User: The target is mitochondrial succinyl-CoA:3-ketoacid-coenzyme A transferase from leotiomyceta, possibly just one domain.

Target sequence: MADKTKIRYTYRGYEAWQASEPQLKKLIQDDTGVEFWIETRSIPPMGIPPPVTKDCVEKLKELDGVEVNEIEEDD

Starting nanobody, numbered sequentially: QVQLVESGGGLVQTGDSLRLSCAASGRTSSISSIGWFRQAPGKERELVAAINFILDRTYYADFAKGRFTISRDNAKNMLYLRMSSLKPEDTAVYYCAAELGESYTSGEKREFYWGQGTQVTVSS

A model of the two together, with the target as the first chain:
């Protein structure tokens, strides 16, 4: 069973958000099996998806203009 | 509900400076981000600059960096865009836009509140 970690993502700007959002969402959907999750209503948004594998984190970090931060989970 | 009204556009010459204003009214305390977009004839609307209150960050499009400054006056519910070193390619309708609320489910359609726009024309 692959280790999963809680993350937070955002984009470096509006253009990166428009360009990278489709692939970002596909990667998270494929990794988690979850179709929708919470994002902030902001320009650009910040997303808080279900926990993802480390492989998914690495793939997300390869997307142009995507910022990913791993979040400490209690318990 | 938020209403946004832009002002300050006009005809200027290459190299001039201009300050745009956006007056916000209504549920302004709920604004999560606010910014300026522009649209030239035959082109898609593009971001100029935005303030993101969730992330506490300010963003500029590449063409705006070093030339444009976004700022706000919270007491007056005003957003400003100071534009300097203007070029003919900056000619466009400039729109103030805002989002309200804190979050949404990622599959939901996002809706912005838009002003009516103010024309900026830069002649050579």
């Amino acid at each position: 069973m692959a280790d999963k970690t809680k993350i937070r993502y955002t984009y470096r700007g509006y253009e990166a958000w428009q360009a990278s959002e489709p692939q970002l969402k596909k990667l998270i959907q494929d990794d988690t099996g979850v179709e929708f999750w919470i994002e902030t209503r902001s320009i650009p948004p910040m997303g808080i998806p279900p926990p993802v594998t480390k492989d998914c984190v690495e793939k997300l970090k390869e997307l142009d203009g995507v910022e990913v931060n791993e979040i400490e989970e209690d318990d | 509900q938020v209403q946004l009204v832009e002002s300050g556009g006009g005809l200027v010459q290459t190299g001039d400076s201009l300050r745009l204003s956006c007056a916000a009214s209504g549920r302004t305390s709920s604004i999560s981000s606010i910014g300026w977009f522009r649209q030239a004839p035959g082109k898609e609307r593009e971001l100029v600059a935005a303030i993101n209150f969730i992330l506490d960050r300010t963003y500029y499009a590449d063409f705006a960096k070093g030339r444009f400054t976004i700022s706000r006056d919270n007491a007056k519910n005003m957003l400003y865009l100071r534009m300097s070193s203007l070029k003919p390619e900056d000619t466009a309708v400039y729109y103030c836009a805002a989002e309200l609320g804190e979050s949404y489910t990622s599959g939901e359609k996002r809706e912005f509140y838009w002003g009516q726009g103010t024309q900026v024309t830069v002649s050579s």

Reply: Every structure and binding effect described here is computed rather than measured.

User: What do the first round's replacements, I54Y and L100F, do to the nanobody's binding?

Reply: Predicted binding becomes much weaker, so the starting design remains the parent, the best so far. Binder I54 in CDR2 rests against target T40 and S42, while L100 in CDR3 only grazes target R41. The variant has no reliable placement on the target. Tyrosine may be too bulky at 54, but the two effects cannot be separated.

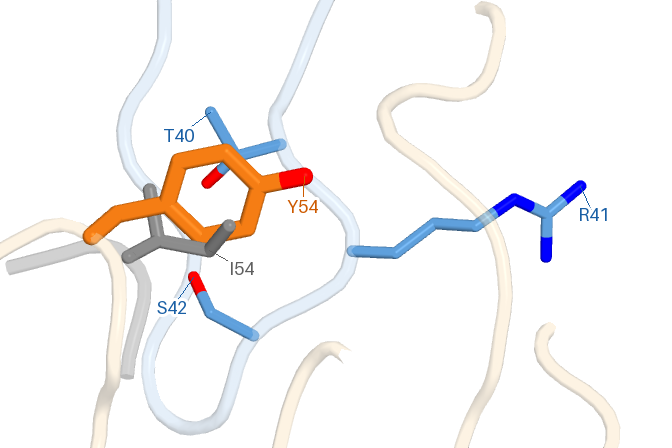
I54Y beside target T40, R41 and S42, with the old side chain gray, the new one orange and target residues blue. Each close-up shows one of several predicted models, with close polar atoms joined by dashes; the discussion ignores those that don't recur across predictions.

User: Would the R110D variant bind less well than the parent?

Reply: No, it is predicted to bind better and becomes the parent. In CDR3, arginine lies against target W17 and hydrogen-bonds to the S42 backbone. Aspartate keeps the W17 contact and trades that bond for a salt bridge with target R41, while binder E99 gains contact with target I43. A negative charge probably suits the neighborhood of R41 better than another positive one.

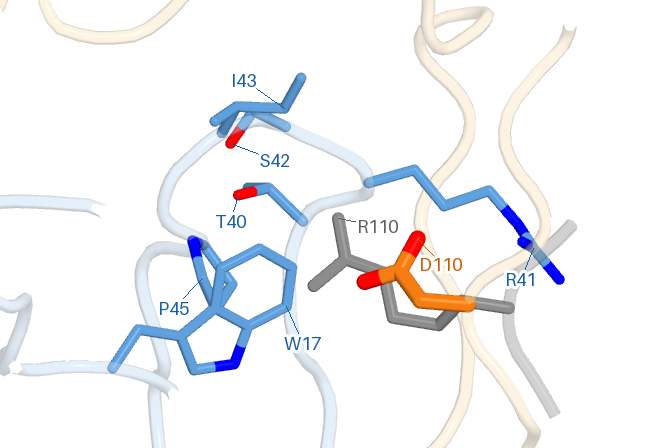
R110D with target W17, R41, S42 and I43.

User: After K109D and F112Y, how well does the nanobody bind?

Reply: Probably less well, so the parent stays. In CDR3, position 109 only brushes target R41 either way. Binder F112 touches target Y14, W17 and I43, whereas tyrosine keeps only I43. Both contacts gained last round also disappear. The added hydroxyl may suit this hydrophobic patch poorly, though K109D could contribute.

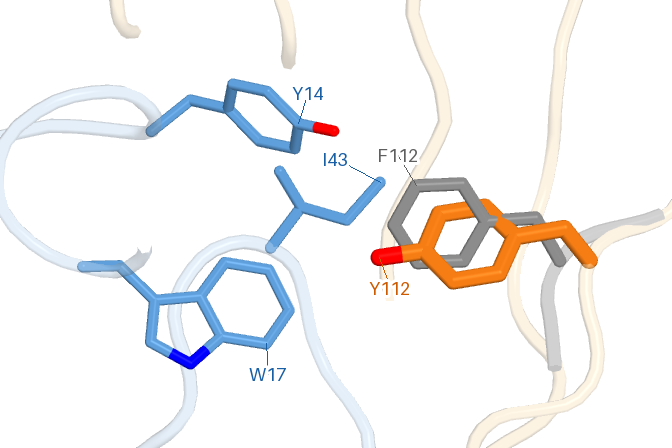
F112Y with target Y14, W17 and I43.

User: What consequence does I54G have for binding?

Reply: Modelled binding becomes much weaker, and isoleucine stays. Glycine loses the packing against target T40 and S42 and makes no lasting contact. Removing the side chain probably leaves a gap and may loosen CDR2.

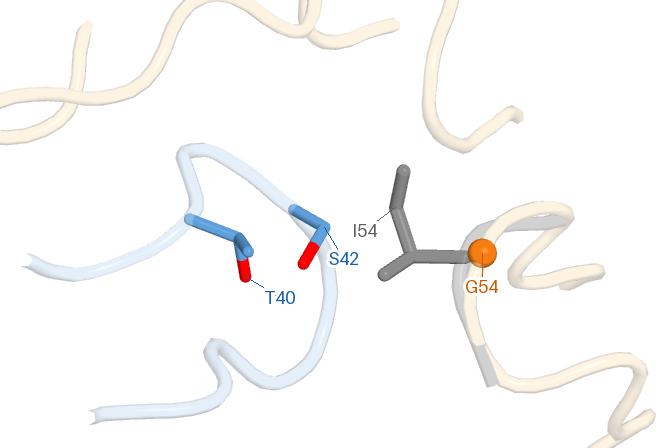
I54G with target T40 and S42.

User: Would L55R with Y104L bind less well than the parent?

Reply: Yes, far less well in the prediction, so neither is kept. Binder L55 in CDR2 sits against target T10 and M46, and Y104 in CDR3 hydrogen-bonds to target E39 and lies along E39 to R41. No dependable bound arrangement emerges. Charge at a nonpolar contact or loss of the tyrosine's interactions could each be responsible.

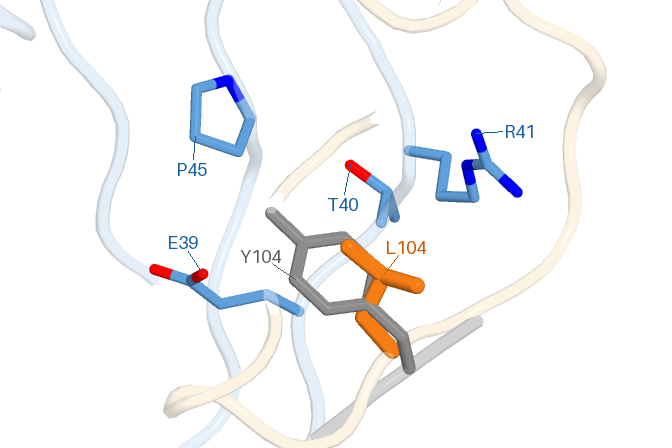
Y104L with target E39, T40 and R41.

User: How well does it bind after S33R?

Reply: Probably far less well, so serine stays. This CDR1 residue fits against target S42 and I43 and hydrogen-bonds to the I43 backbone. The variant cannot be placed with confidence, perhaps because arginine needs much more room.

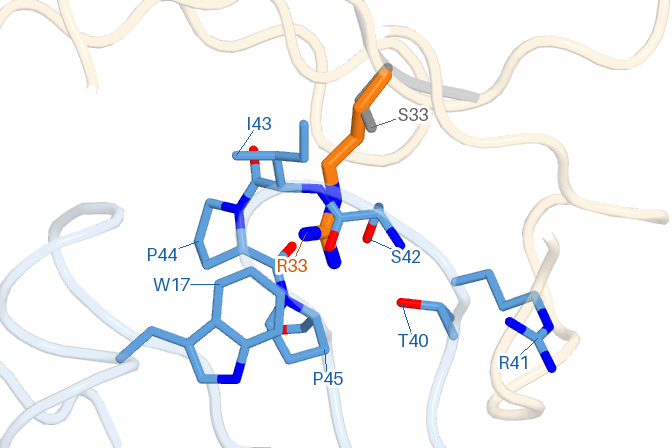
S33R overlaid on the parent's pose, with target S42, I43 and P44.

User: What does E99Y do to binding?

Reply: Computed binding becomes much weaker, and the replacement is dropped. Binder E99 in CDR3 lies against target R41, S42 and I43. With tyrosine the complex is uncertain; a rigid aromatic ring may not fit against this loop.

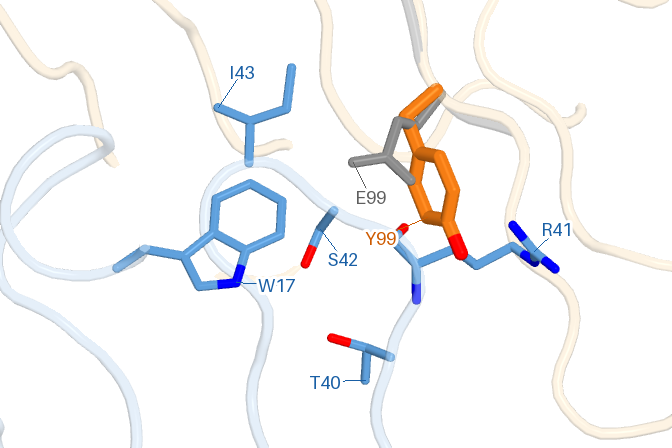
E99Y overlaid on the parent's pose, with target R41, S42 and I43.

User: Would E99L with S106T bind less well than the parent?

Reply: No, it is expected to bind better, and both CDR3 replacements enter the parent. Leucine covers the same target residues as glutamate, plausibly at a lower cost of shedding water. Threonine keeps serine's hydrogen bonds to target K25 and W37 and its packing against W37 and E39, and adds packing against K25. Binder F112 loses touch with target Y14. Neither replacement can be credited alone.

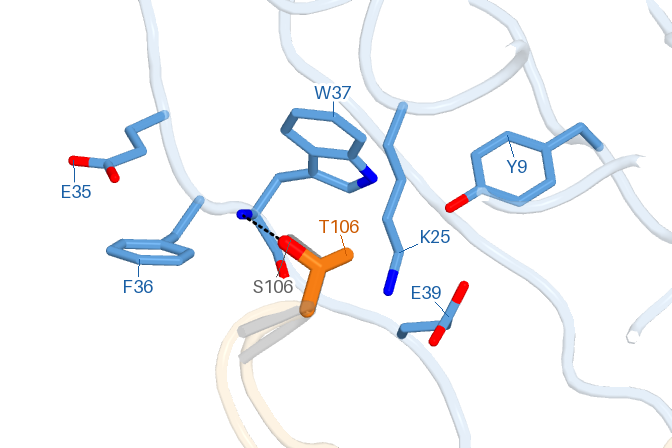
S106T with target K25, W37 and E39.

User: After Y59S and Y104K, how well does it bind?

Reply: Probably about as well as before, so the parent is unchanged. Binder Y59 in CDR2 covers target R12, G13 and P44, all of which serine gives up, and binder L55 loses target T10. At 104, lysine keeps the backbone hydrogen bond to target E39 and the R41 contact, adding packing and a salt bridge with E39. A loss and a gain may cancel.

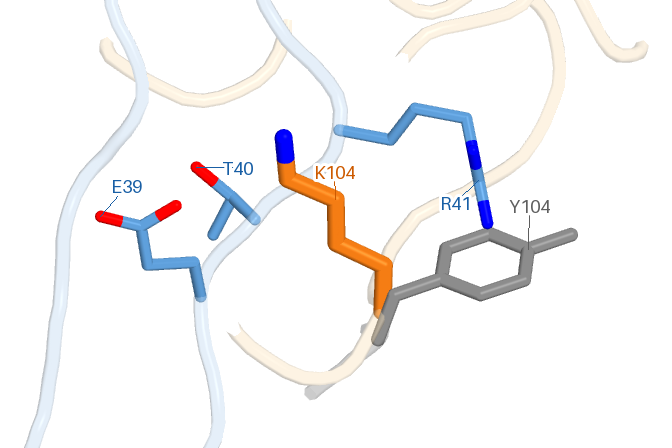
Y104K with target E39, T40 and R41.

User: What consequence does Y104K have on its own?

Reply: Predicted binding becomes stronger, making this the parent. Lysine gives up tyrosine's contact with target R41 but keeps the backbone bond to E39, lies against that residue and pairs with its charge. The salt bridge is the likely benefit, and the comparison suggests that Y59S offsets it in the previous round.

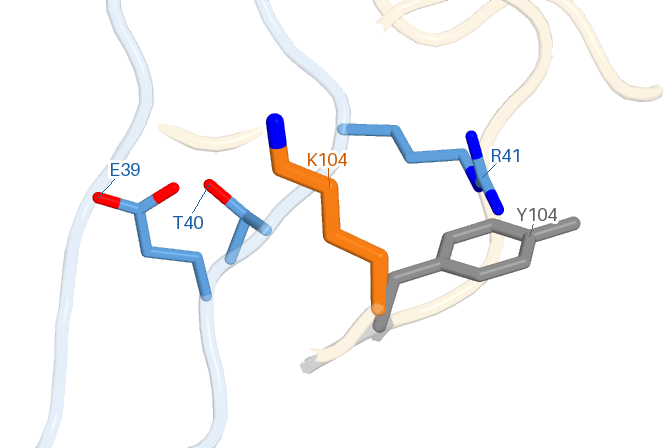
Y104K beside target E39, T40 and R41.

User: Would the S32D variant bind less well than the parent?

Reply: Yes, it is predicted to bind far less well and is discarded. Binder S32 in CDR1 hydrogen-bonds to the backbone of target R41, while the variant has no trustworthy pose. Charged aspartate cannot donate a hydrogen bond as serine can, which may matter here.

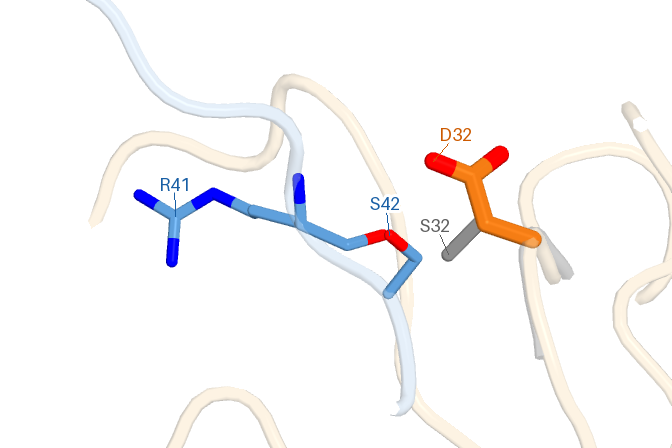
S32D overlaid on the parent's pose, with target R41 and S42.

User: How well does it bind with T105Y?

Reply: Probably far less well, so threonine stays. This CDR3 residue only skims target W37, and the variant's placement is unresolved. So light a contact does not explain the loss, though tyrosine might crowd or reshape the loop.

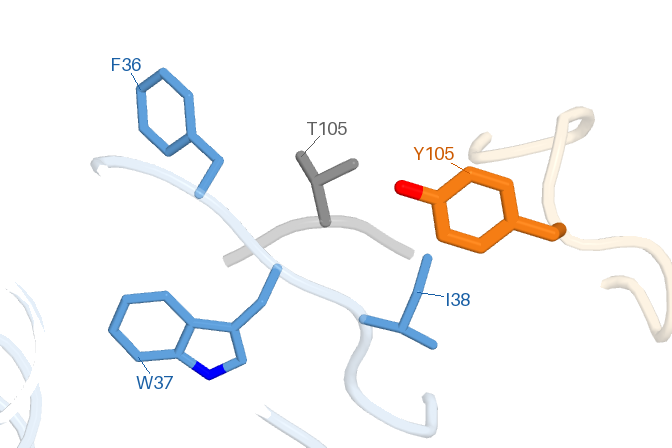
T105Y overlaid on the parent's pose, with target F36, W37 and I38.

User: What effect does E111D have on binding?

Reply: Essentially none is predicted, and the parent stays. Neither acid at this CDR3 position makes a persistent target contact, so shortening the side chain apparently matters little.

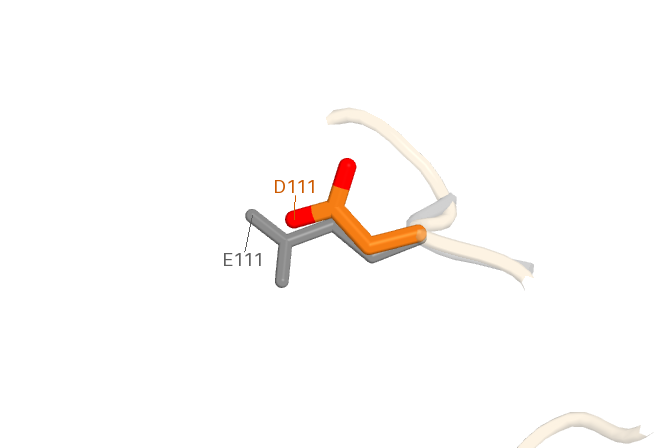
E111D, with no target residue close enough to draw.

User: Would S33N bind less well than the parent?

Reply: Yes, far less well as modelled, so it is not kept. Asparagine retains serine's packing against target S42 and I43 and the bond to the I43 backbone. However, binder N52 stops packing against target I43, and binder L55 loses target M46. Even modest extra bulk may displace neighboring CDR2.

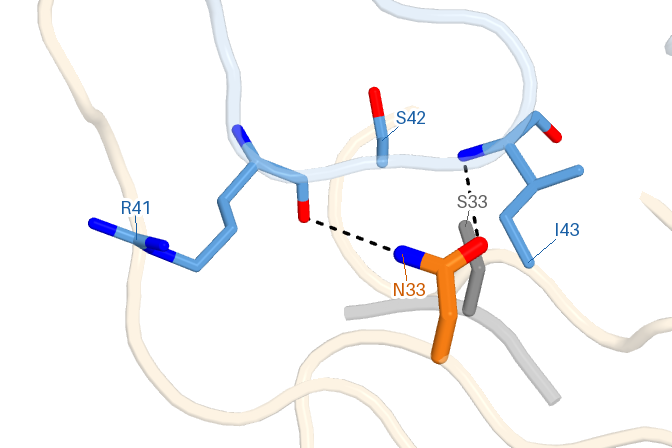
S33N with target R41, S42 and I43.

User: After D110R, how well does it bind?

Reply: Probably far less well, so aspartate stays. In this parent D110 touches target W17, although its salt bridge with target R41 no longer appears. Restoring arginine leaves no convincing complex. Repulsion from R41 would fit the results in both directions.

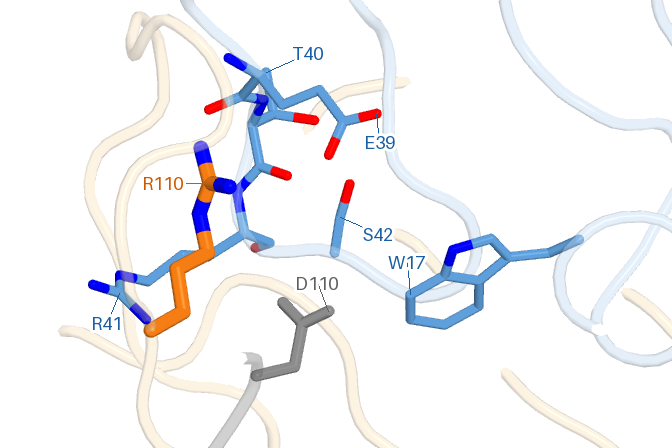
D110R overlaid on the parent's pose, with target W17, R41 and S42.

User: What do S33K and A50G together do to binding?

Reply: Expected binding becomes much weaker, and both are dropped. Binder S33 and CDR2 residue A50 both meet target I43, and the variant cannot be reliably positioned. Crowding by lysine would match the other replacements at 33, but losing alanine's methyl group may also hurt.

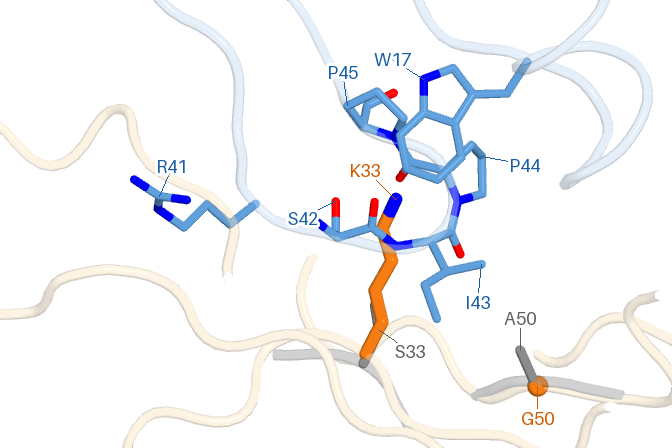
S33K and A50G overlaid on the parent's pose, with target S42, I43 and P44.

User: Would the G107I variant bind less well than the parent?

Reply: No, about as well by prediction, so the parent stands. Glycine in CDR3 hardly reaches target F36, whereas isoleucine settles against it. The contacts do not explain why this brings no clear gain.

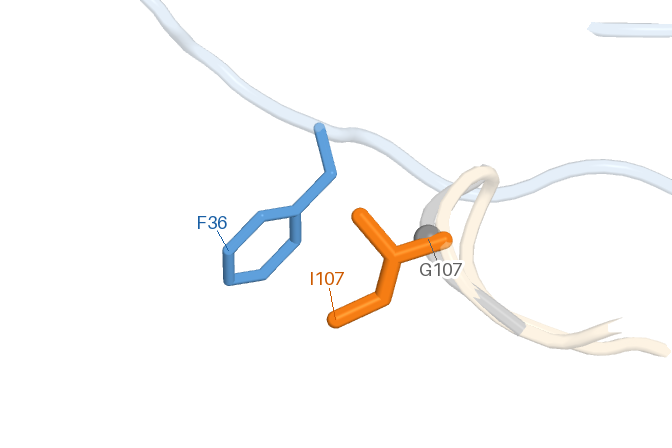
G107I with target F36.

User: Which design is best overall?

Reply: The one carrying E99L, Y104K, S106T and R110D. It is predicted to bind far better than the start, with a confidently modelled interface.

Final sequence: QVQLVESGGGLVQTGDSLRLSCAASGRTSSISSIGWFRQAPGKERELVAAINFILDRTYYADFAKGRFTISRDNAKNMLYLRMSSLKPEDTAVYYCAALLGESKTTGEKDEFYWGQGTQVTVSS

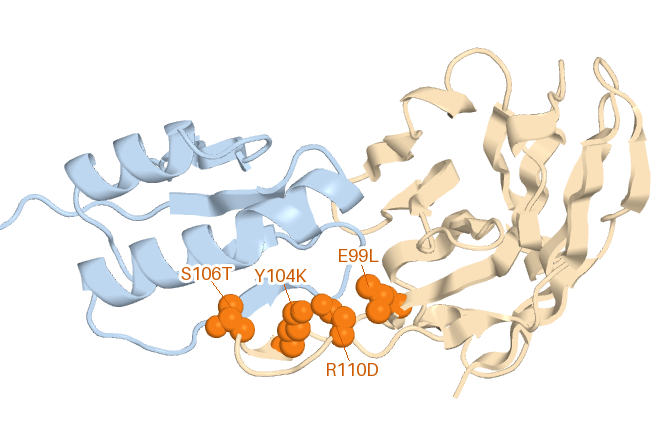
The whole final complex, with the target pale blue, the binder pale orange and side chains that differ from the start as orange spheres.

User: What does this target want from a binder?

Reply: The predictions favor a close fit around the target's R41 to P44 loop, with small serines at binder 32 and 33, isoleucine at 54 and tyrosine at 59. They favor complementary charges: lysine at 104 for target E39 and aspartate at 110 near target R41. Leucine at 99 against that loop and threonine at 106 against target K25 and W37 are favored as a pair.

The modelled interface also keeps backbone hydrogen bonds from binder 102, 104 and 106 to target R41, E39 and W37, and salt bridges from binder R57 and E108 to target E67 and R41. Nonpolar binder F37 and L47 cover target Y14, L55 meets target M46, and F112 meets target I43.

The predictions argue against larger residues at binder 33, aspartate at 32, glycine at 54, tyrosine at 99 or 105, and arginine at 110.